The target is gamma-BHC dehydrochlorinase, a bacterial enzyme.

Target sequence: MDKITEARLLAAADKEEIRDALYRYCRGIDRGDADMMKSAYHLDAIEHHGSFYDGPARDYCDFVIEHLTTVPMARHELTNILIELDGQSARVESYFLSYQRVNGRAADDFIGGRYLDRFSHRNGEWLIAERTIVFDWTGLVTFDEASPYAESFPRGSRDSEDPLYNY

Starting binder: GEAEEMEQELFDMLDDIFDNPYSEGEIKRKMEAFRKKLIELSKKSQSRSPNVFRFLFKKINETDNPDAIDAAAEIIKHLQ

Predicted structure:
């Protein structure tokens, strides 16, 4: 294998590891799993989460999960993930779509934004070193929860009862 | 101390908002004032802001007032 091809394969592997870390964050927040969220971050990572939080990212993970008592459904979808590798660091831009249901509301929050992440490769792992949230827009959506079709499928949950944990 | 007093003021603001029959416009105005003070607390003591959010979650779960829930949801949508 020539050196150019090897370098391309190594870069592809690095990018896949980075994407996996991004998805671990999303699964963690969506399933209410703070340890899964934390697994996306280096121990000393910093989270810049708007006006309400600016500090240790792993502490943010423990804090945000407390919304589970009031937010029975959360969903994060990532698109347009652009990864710029530079040695042992990377700049990563990802677009997110987020849905949140708050107890007692007829409509759900629908949020669009971006994660601006600095990743670093340390101790054999590509993880987030610093994250900034960029908010683009917010809106409301209504979903038909009474559909008989929905009764034909397992329902997701934000705890260990989700089918994810025993399939 | 100062952060503890701010925390108590925020609890009192939530009690005021949720326990009284204010109009939608009044609720929005009061929730905006709450939001600004919560940001101030967060800058002074991040360790105390979770207590205020925990109290907010409790108030949302206990109320039947859709206007108060809607206003509170604008604050918690930033937890993602």
């Amino acid at each position: 294998m020539d050196k150019i091809t090897e370098a391309r394969l190594l870069a592809a592997a690095d990018k896949e590891e980075i994407r996996d870390a991004l998805y671990r964050y999303c699964r963690g927040i969506d399933r209410g799993d703070a340890d899964m969220m934390k697994s996306a971050y280096h121990l000393d990572a910093i989270e810049h989460h708007g006006s309400f939080y600016d500090g240790p990212a792993r502490d943010y993970c423990d804090f945000v999960i407390e919304h589970l008592t009031t937010v029975p459904m959360a969903r994060h979808e990532l698109t347009n993930i652009l990864i710029e590798l530079d040695g042992q660091s990377a700049r990563v831009e990802s677009y997110f779509l987020s849905y949140q249901r708050v107890n007692g509301r007829a409509a759900d929050d629908f949020i669009g934004g971006r994660y601006l992440d600095r990743f670093s490769h340390r101790n054999g792992e590509w993880l987030i070193a610093e994250r900034t949230i960029v908010f683009d827009w917010t809106g409301l959506v209504t979903f038909d929860e009474a559909s008989p079709y929905a009764e034909s499928f397992p329902r997701g949950s934000r705890d260990s009862e989700d089918p994810l944990y025993n399939y | 101390g100062e952060a503890e007093e701010m925390e108590q003021e925020l609890f009192d603001m939530l009690d005021d908002i949720f326990d009284n029959p204010y109009s939608e416009g009044e609720i929005k105005r009061k929730m905006e004032a709450f939001r600004k003070k919560l940001i101030e607390l967060s800058k002074k003591s991040q360790s105390r802001s979770p207590n205020v959010f925990r109290f907010l979650f409790k108030k949302i779960n206990e109320t039947d007032n859709p206007d108060a829930i809607d206003a509170a949801a604008e604050i918690i949508k930033h937890l993602q």

All structures and outcomes here were computed rather than measured, with each effect judged by comparing predicted interfaces.

Adding P50L+H78F+L79I to the binder in round 1 was predicted to tighten binding. In the binder's third helix, proline had touched the target's F63, and leucine reached Y53 as well. In its fourth helix, F78 kept the histidine's contacts with the target's H49 and F52 and added F135, while I79 packed against both F52 and F63 and made a backbone hydrogen bond to Y60. Fuller nonpolar coverage of these aromatic rings probably helped, though no single change could take the credit. This became the working design.

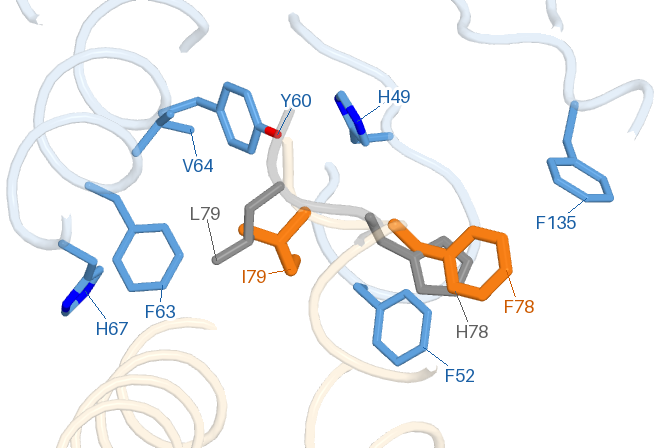
L79I and H78F, with old side chains in gray, new ones in orange and target residues in blue, including H49, F52, Y60, F63 and F135. The close-ups each come from a single predicted structure, whose polar contacts are dashed; the description keeps to bonds found in a majority of the models.

Round 2 tried I39L, with no real effect on predicted binding. Isoleucine, in the binder's second helix, had rested on the target's S51 and F52, whereas leucine touched only S51. That contact with F52 seemed dispensable, perhaps because other binder residues also covered the ring. The working design kept I39.

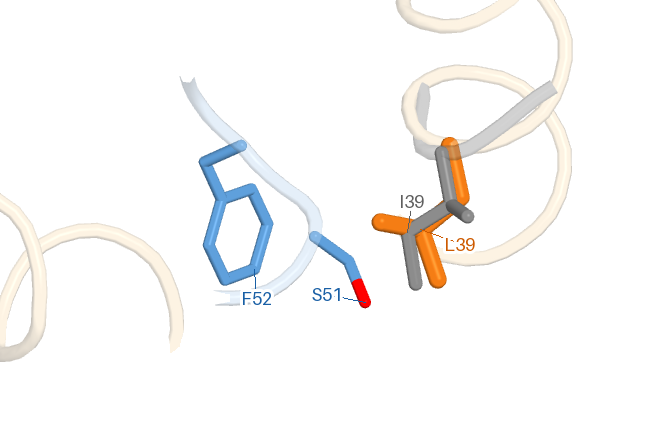
I39L beside the target's S51 and F52.

F57M, in round 3, left the binder on par with the working design in modelled affinity. Methionine lay against the target's H67 and T70, as phenylalanine had, and added a backbone hydrogen bond to T70. This spot on the third helix apparently did not require a ring, but F57 stayed.

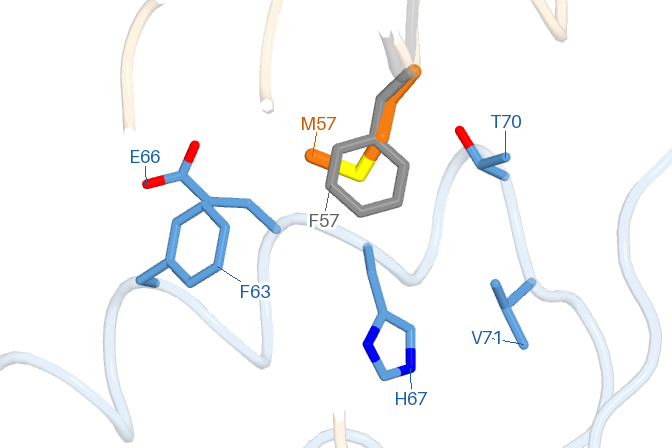
F57M with the target's F63, E66, H67, T70 and V71.

With L50M in round 4, the computed interaction was undisturbed. Methionine covered the same target residues as leucine, Y53 and F63, as might be expected of two similarly sized nonpolar side chains. The change was not kept.

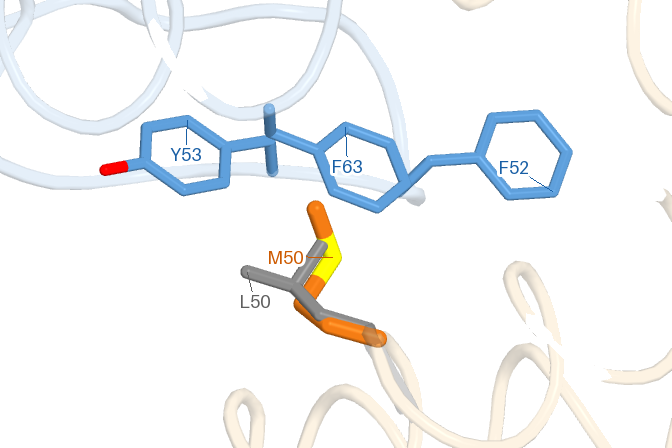
L50M near the target's F52, Y53 and F63.

Round 5 introduced D70N, and binding was expected to be about the same. The aspartate in the binder's fourth helix had formed a salt bridge with the target's R105, and asparagine replaced it with a hydrogen bond. A neutral polar partner seemed to be enough, and the working design stood.

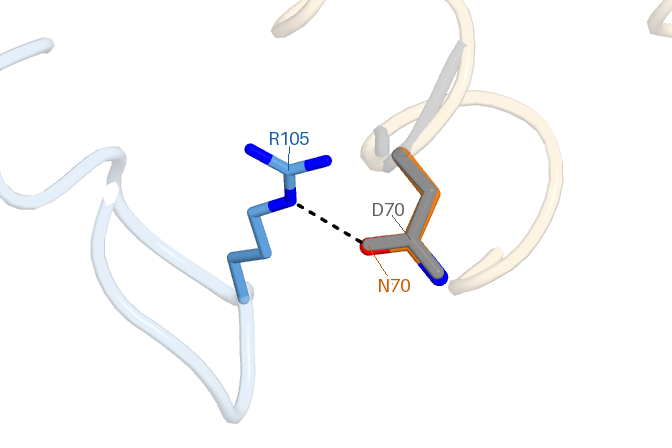
D70N next to the target's R105.

N61S+D70W+I76Y, in round 6, proved unfavorable in the prediction. Serine gave up the asparagine's hydrogen bond to the target's T70. Tryptophan traded the R105 salt bridge for a backbone hydrogen bond and packing on the target's R105, A107 and L140. Tyrosine spread beyond the isoleucine's partner, V102, to H67, T70, V71 and Q100, while the binder's F57 lost contact with T70. The larger rings may have disturbed the neighboring fit, but the added contacts did not explain the decline. The set was dropped.

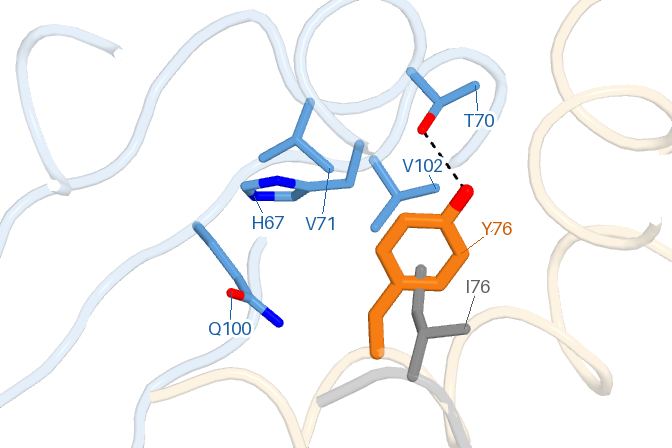
I76Y among the target's H67, T70, V71, Q100 and V102.

In round 7, F57L+E74Y+Q80L gave a binder predicted to match the working design. L57 preserved the packing on the target's H67 and T70. Y74 made no lasting contact, removing both the glutamate's salt bridge to R105 and its nearness to the like-charged D109. At the binder's tail, L80 exchanged hydrogen bonds with the target's H49 and Q100 for packing on F63 and V64. Gains and losses may have cancelled, and none of these changes went forward.

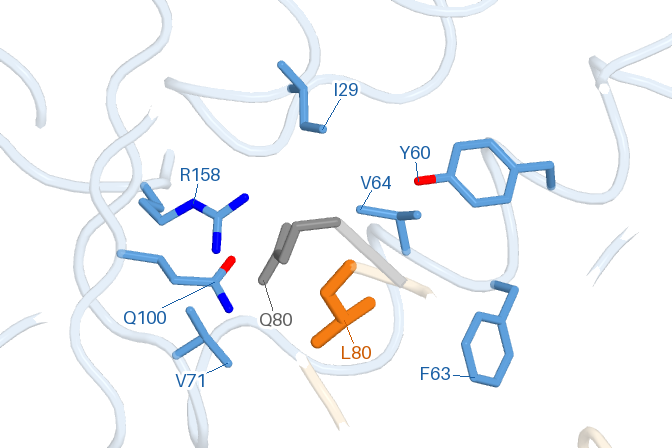
Q80L with the target's Y60, F63, V64, V71 and Q100.

L50V, in round 8, left the modelled interaction essentially as strong as before. The shorter valine still met the target's F63 but no longer reached Y53, suggesting that the Y53 contact mattered little here. The working design retained leucine.

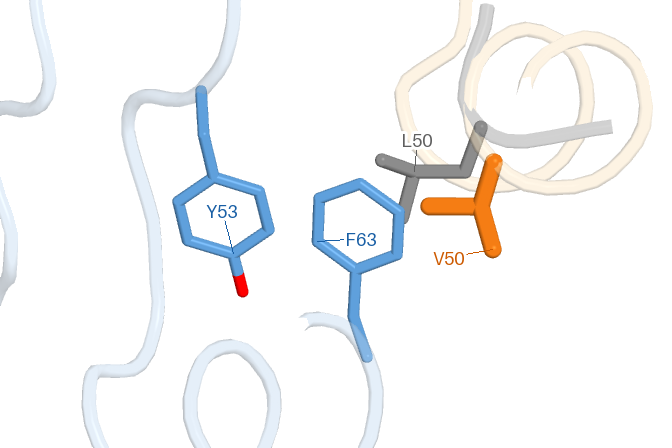
L50V beside the target's Y53 and F63.

Adding F57E+I76R+F78M in round 9 was expected to make binding far weaker. E57 and R76 each hydrogen-bonded to the target's T70, but the packing their predecessors had made on H67, T70 and V102 disappeared. M78 held on to the target's F52 while losing F135 and H49. Placing charges where nonpolar side chains had packed was a plausible cause, since charged groups are costly to strip of water. The changes were discarded without being tested singly.

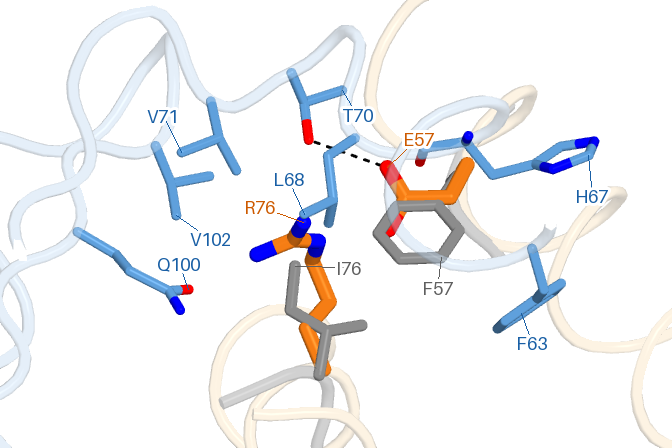
I76R and F57E near the target's H67, T70, V71, Q100 and V102.

Round 10 tested N61S alone, and it had little effect on computed binding. Asparagine, in the binder's third helix, had both packed on and hydrogen-bonded to the target's T70, which serine only grazed. N61 stayed, but its apparent dispensability pointed to D70W, I76Y or the combination as the trouble in round 6.

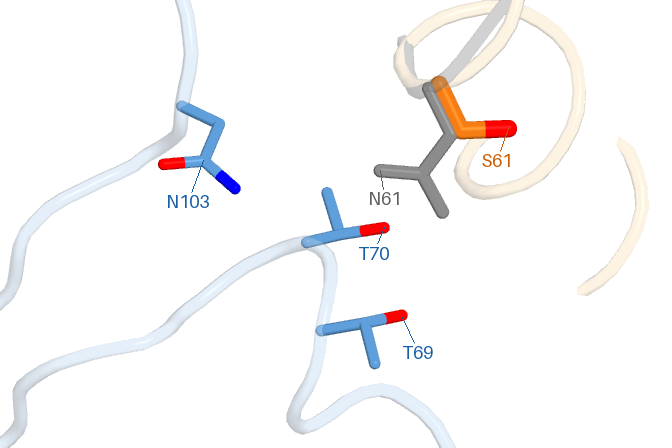
N61S with the target's T69, T70 and N103.

L50I+I69W+I79Y, in round 11, made the binder markedly inferior to the working design in predicted affinity. I50 kept the leucine's partners. W69, in the fourth helix, touched the target's G104 but lost R105, and the binder's E74 lost its salt bridge to that arginine too. Y79 kept the isoleucine's contacts and added a hydrogen bond to the backbone of the target's F52. The bulky rings may have fitted poorly, although the contacts alone did not account for so large a fall. The set was rejected.

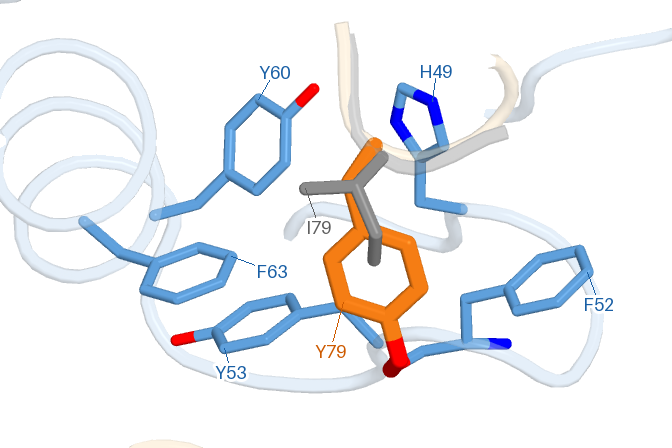
I79Y among the target's H49, F52, Y53, Y60 and F63.

With I39M+D70N+I76N in round 12, the predicted interaction was undermined. M39 preserved the packing on the target's S51 and F52, and N70 hydrogen-bonded to R105, a swap that had been harmless alone. N76, however, only brushed the target's V71, Q100 and V102, where isoleucine had sat against V102. That loss of nonpolar packing was the likeliest culprit, and the working design was unchanged.

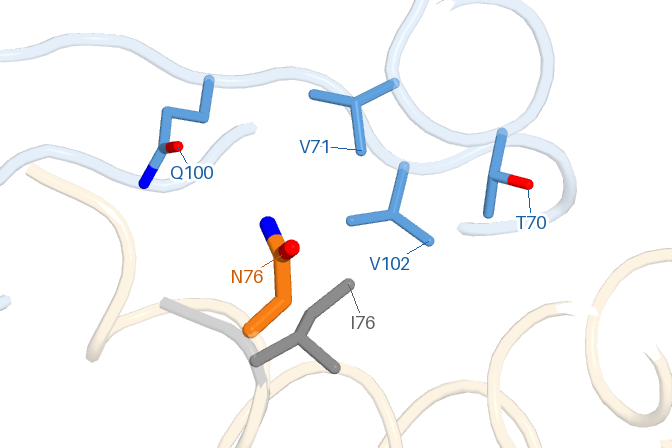
I76N near the target's T70, V71, Q100 and V102.

Round 13 added N61E+I69T+K77Y, and binding was expected to weaken. E61 still hydrogen-bonded to the target's T70 but no longer packed on it, and T69 kept R105 while losing G104. In the fourth helix, Y77 lay against the target's I111, F135 and T138 but forfeited the lysine's salt bridge to D109 and hydrogen bond to T138. The binder's E74 also lost its bridge to R105. These polar losses may have outweighed the new packing, and the changes were set aside.

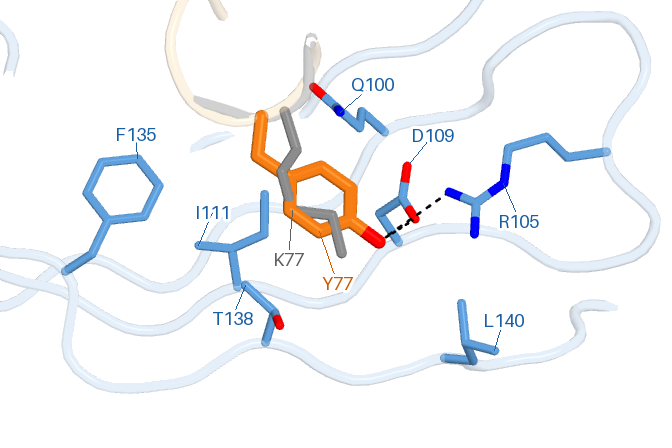
K77Y with the target's R105, D109, I111, F135 and T138.

R35L+L50N+Q80K, in round 14, was unfavorable for modelled binding. L35, in the second helix, settled against the target's F52, which arginine had scarcely reached. N50 touched F63 but not Y53, as valine had without penalty, though it brought a polar amide to the ring. K80 gained contacts with the target's Y60, H76, S98 and I111. Burying that amide or the lysine's charge may have cost more than the new contacts repaid. The set was not kept.

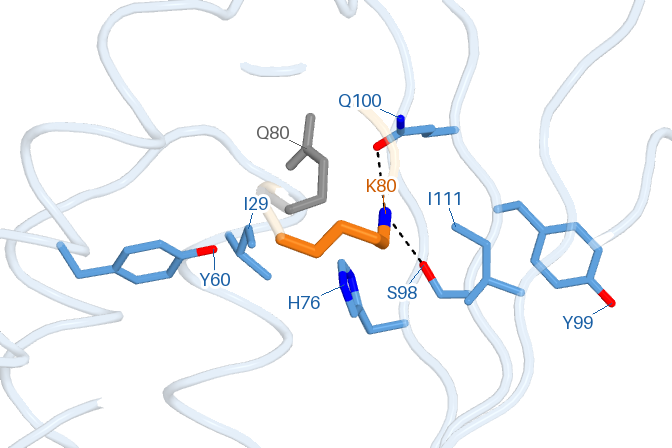
Q80K among the target's Y60, H76, S98, Q100 and I111.

Q80I, in round 15, made the binder superior to the working design in predicted affinity. Isoleucine gave up the glutamine's hydrogen bonds to the target's H49 and Q100, stayed against Q100 and gained V71. Nearby, the binder's F57 picked up the target's F63, and its I60 reached V102. Nonpolar packing apparently repaid the lost hydrogen bonds. Leucine had settled against different residues in round 7, so shape may also have mattered. The change was kept.

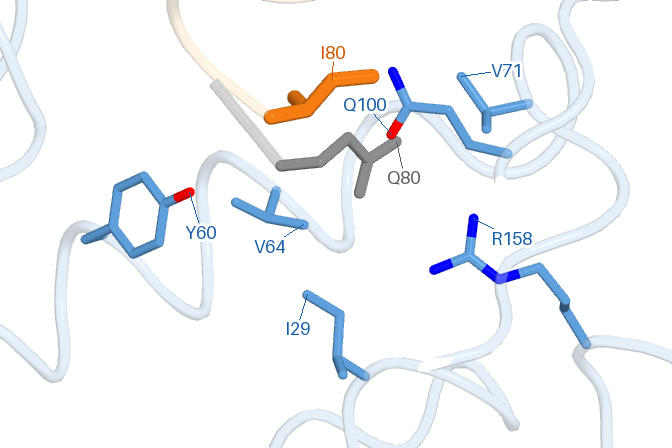
Q80I with the target's Y60, V64, V71 and Q100.

The best design overall carried P50L+H78F+L79I+Q80I and was predicted to bind far better than the starting binder, with a confidently modelled interface.

Final binder: GEAEEMEQELFDMLDDIFDNPYSEGEIKRKMEAFRKKLIELSKKSQSRSLNVFRFLFKKINETDNPDAIDAAAEIIKFII

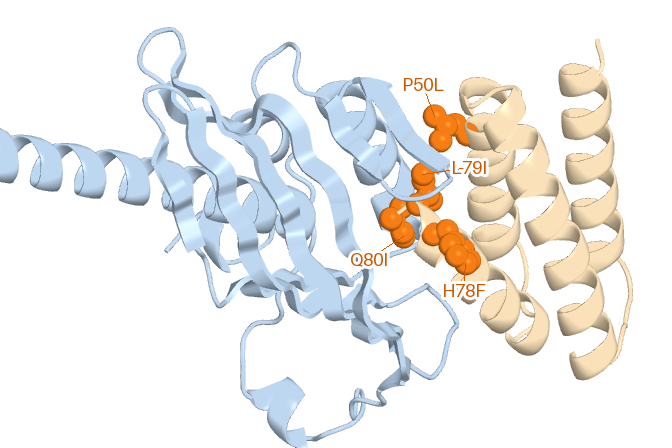
The final complex, with the target in pale blue, the binder in pale orange and side chains that differ from the start as orange spheres.

For this target, the predictions favor nonpolar coverage of F52, Y53 and F63, supplied by the binder's L38, I39, L50, F53, F78 and I79. They also favor nonpolar side chains facing the target's H67, T70, V71 and V102, from the binder's F57, I60, I76 and I80. Binder position 50 accepted leucine, methionine or valine, position 57 did not need a ring, and isoleucine was the best residue tried at 80. Among the polar contacts, the binder's K77 appears worth keeping opposite the target's D109 and T138, whereas the charge at binder position 70 and the hydrogen bond at 61 look optional.

The predictions lean against charged or small polar residues at binder positions 50, 57 and 76, lysine at 80, and large rings at 69, 70, 76, 77 and 79. Those warnings all come from combined changes, so each is tentative. Extra contacts and hydrogen bonds were not enough on their own, and the predicted gains came with nonpolar side chains that suited the surface in front of them.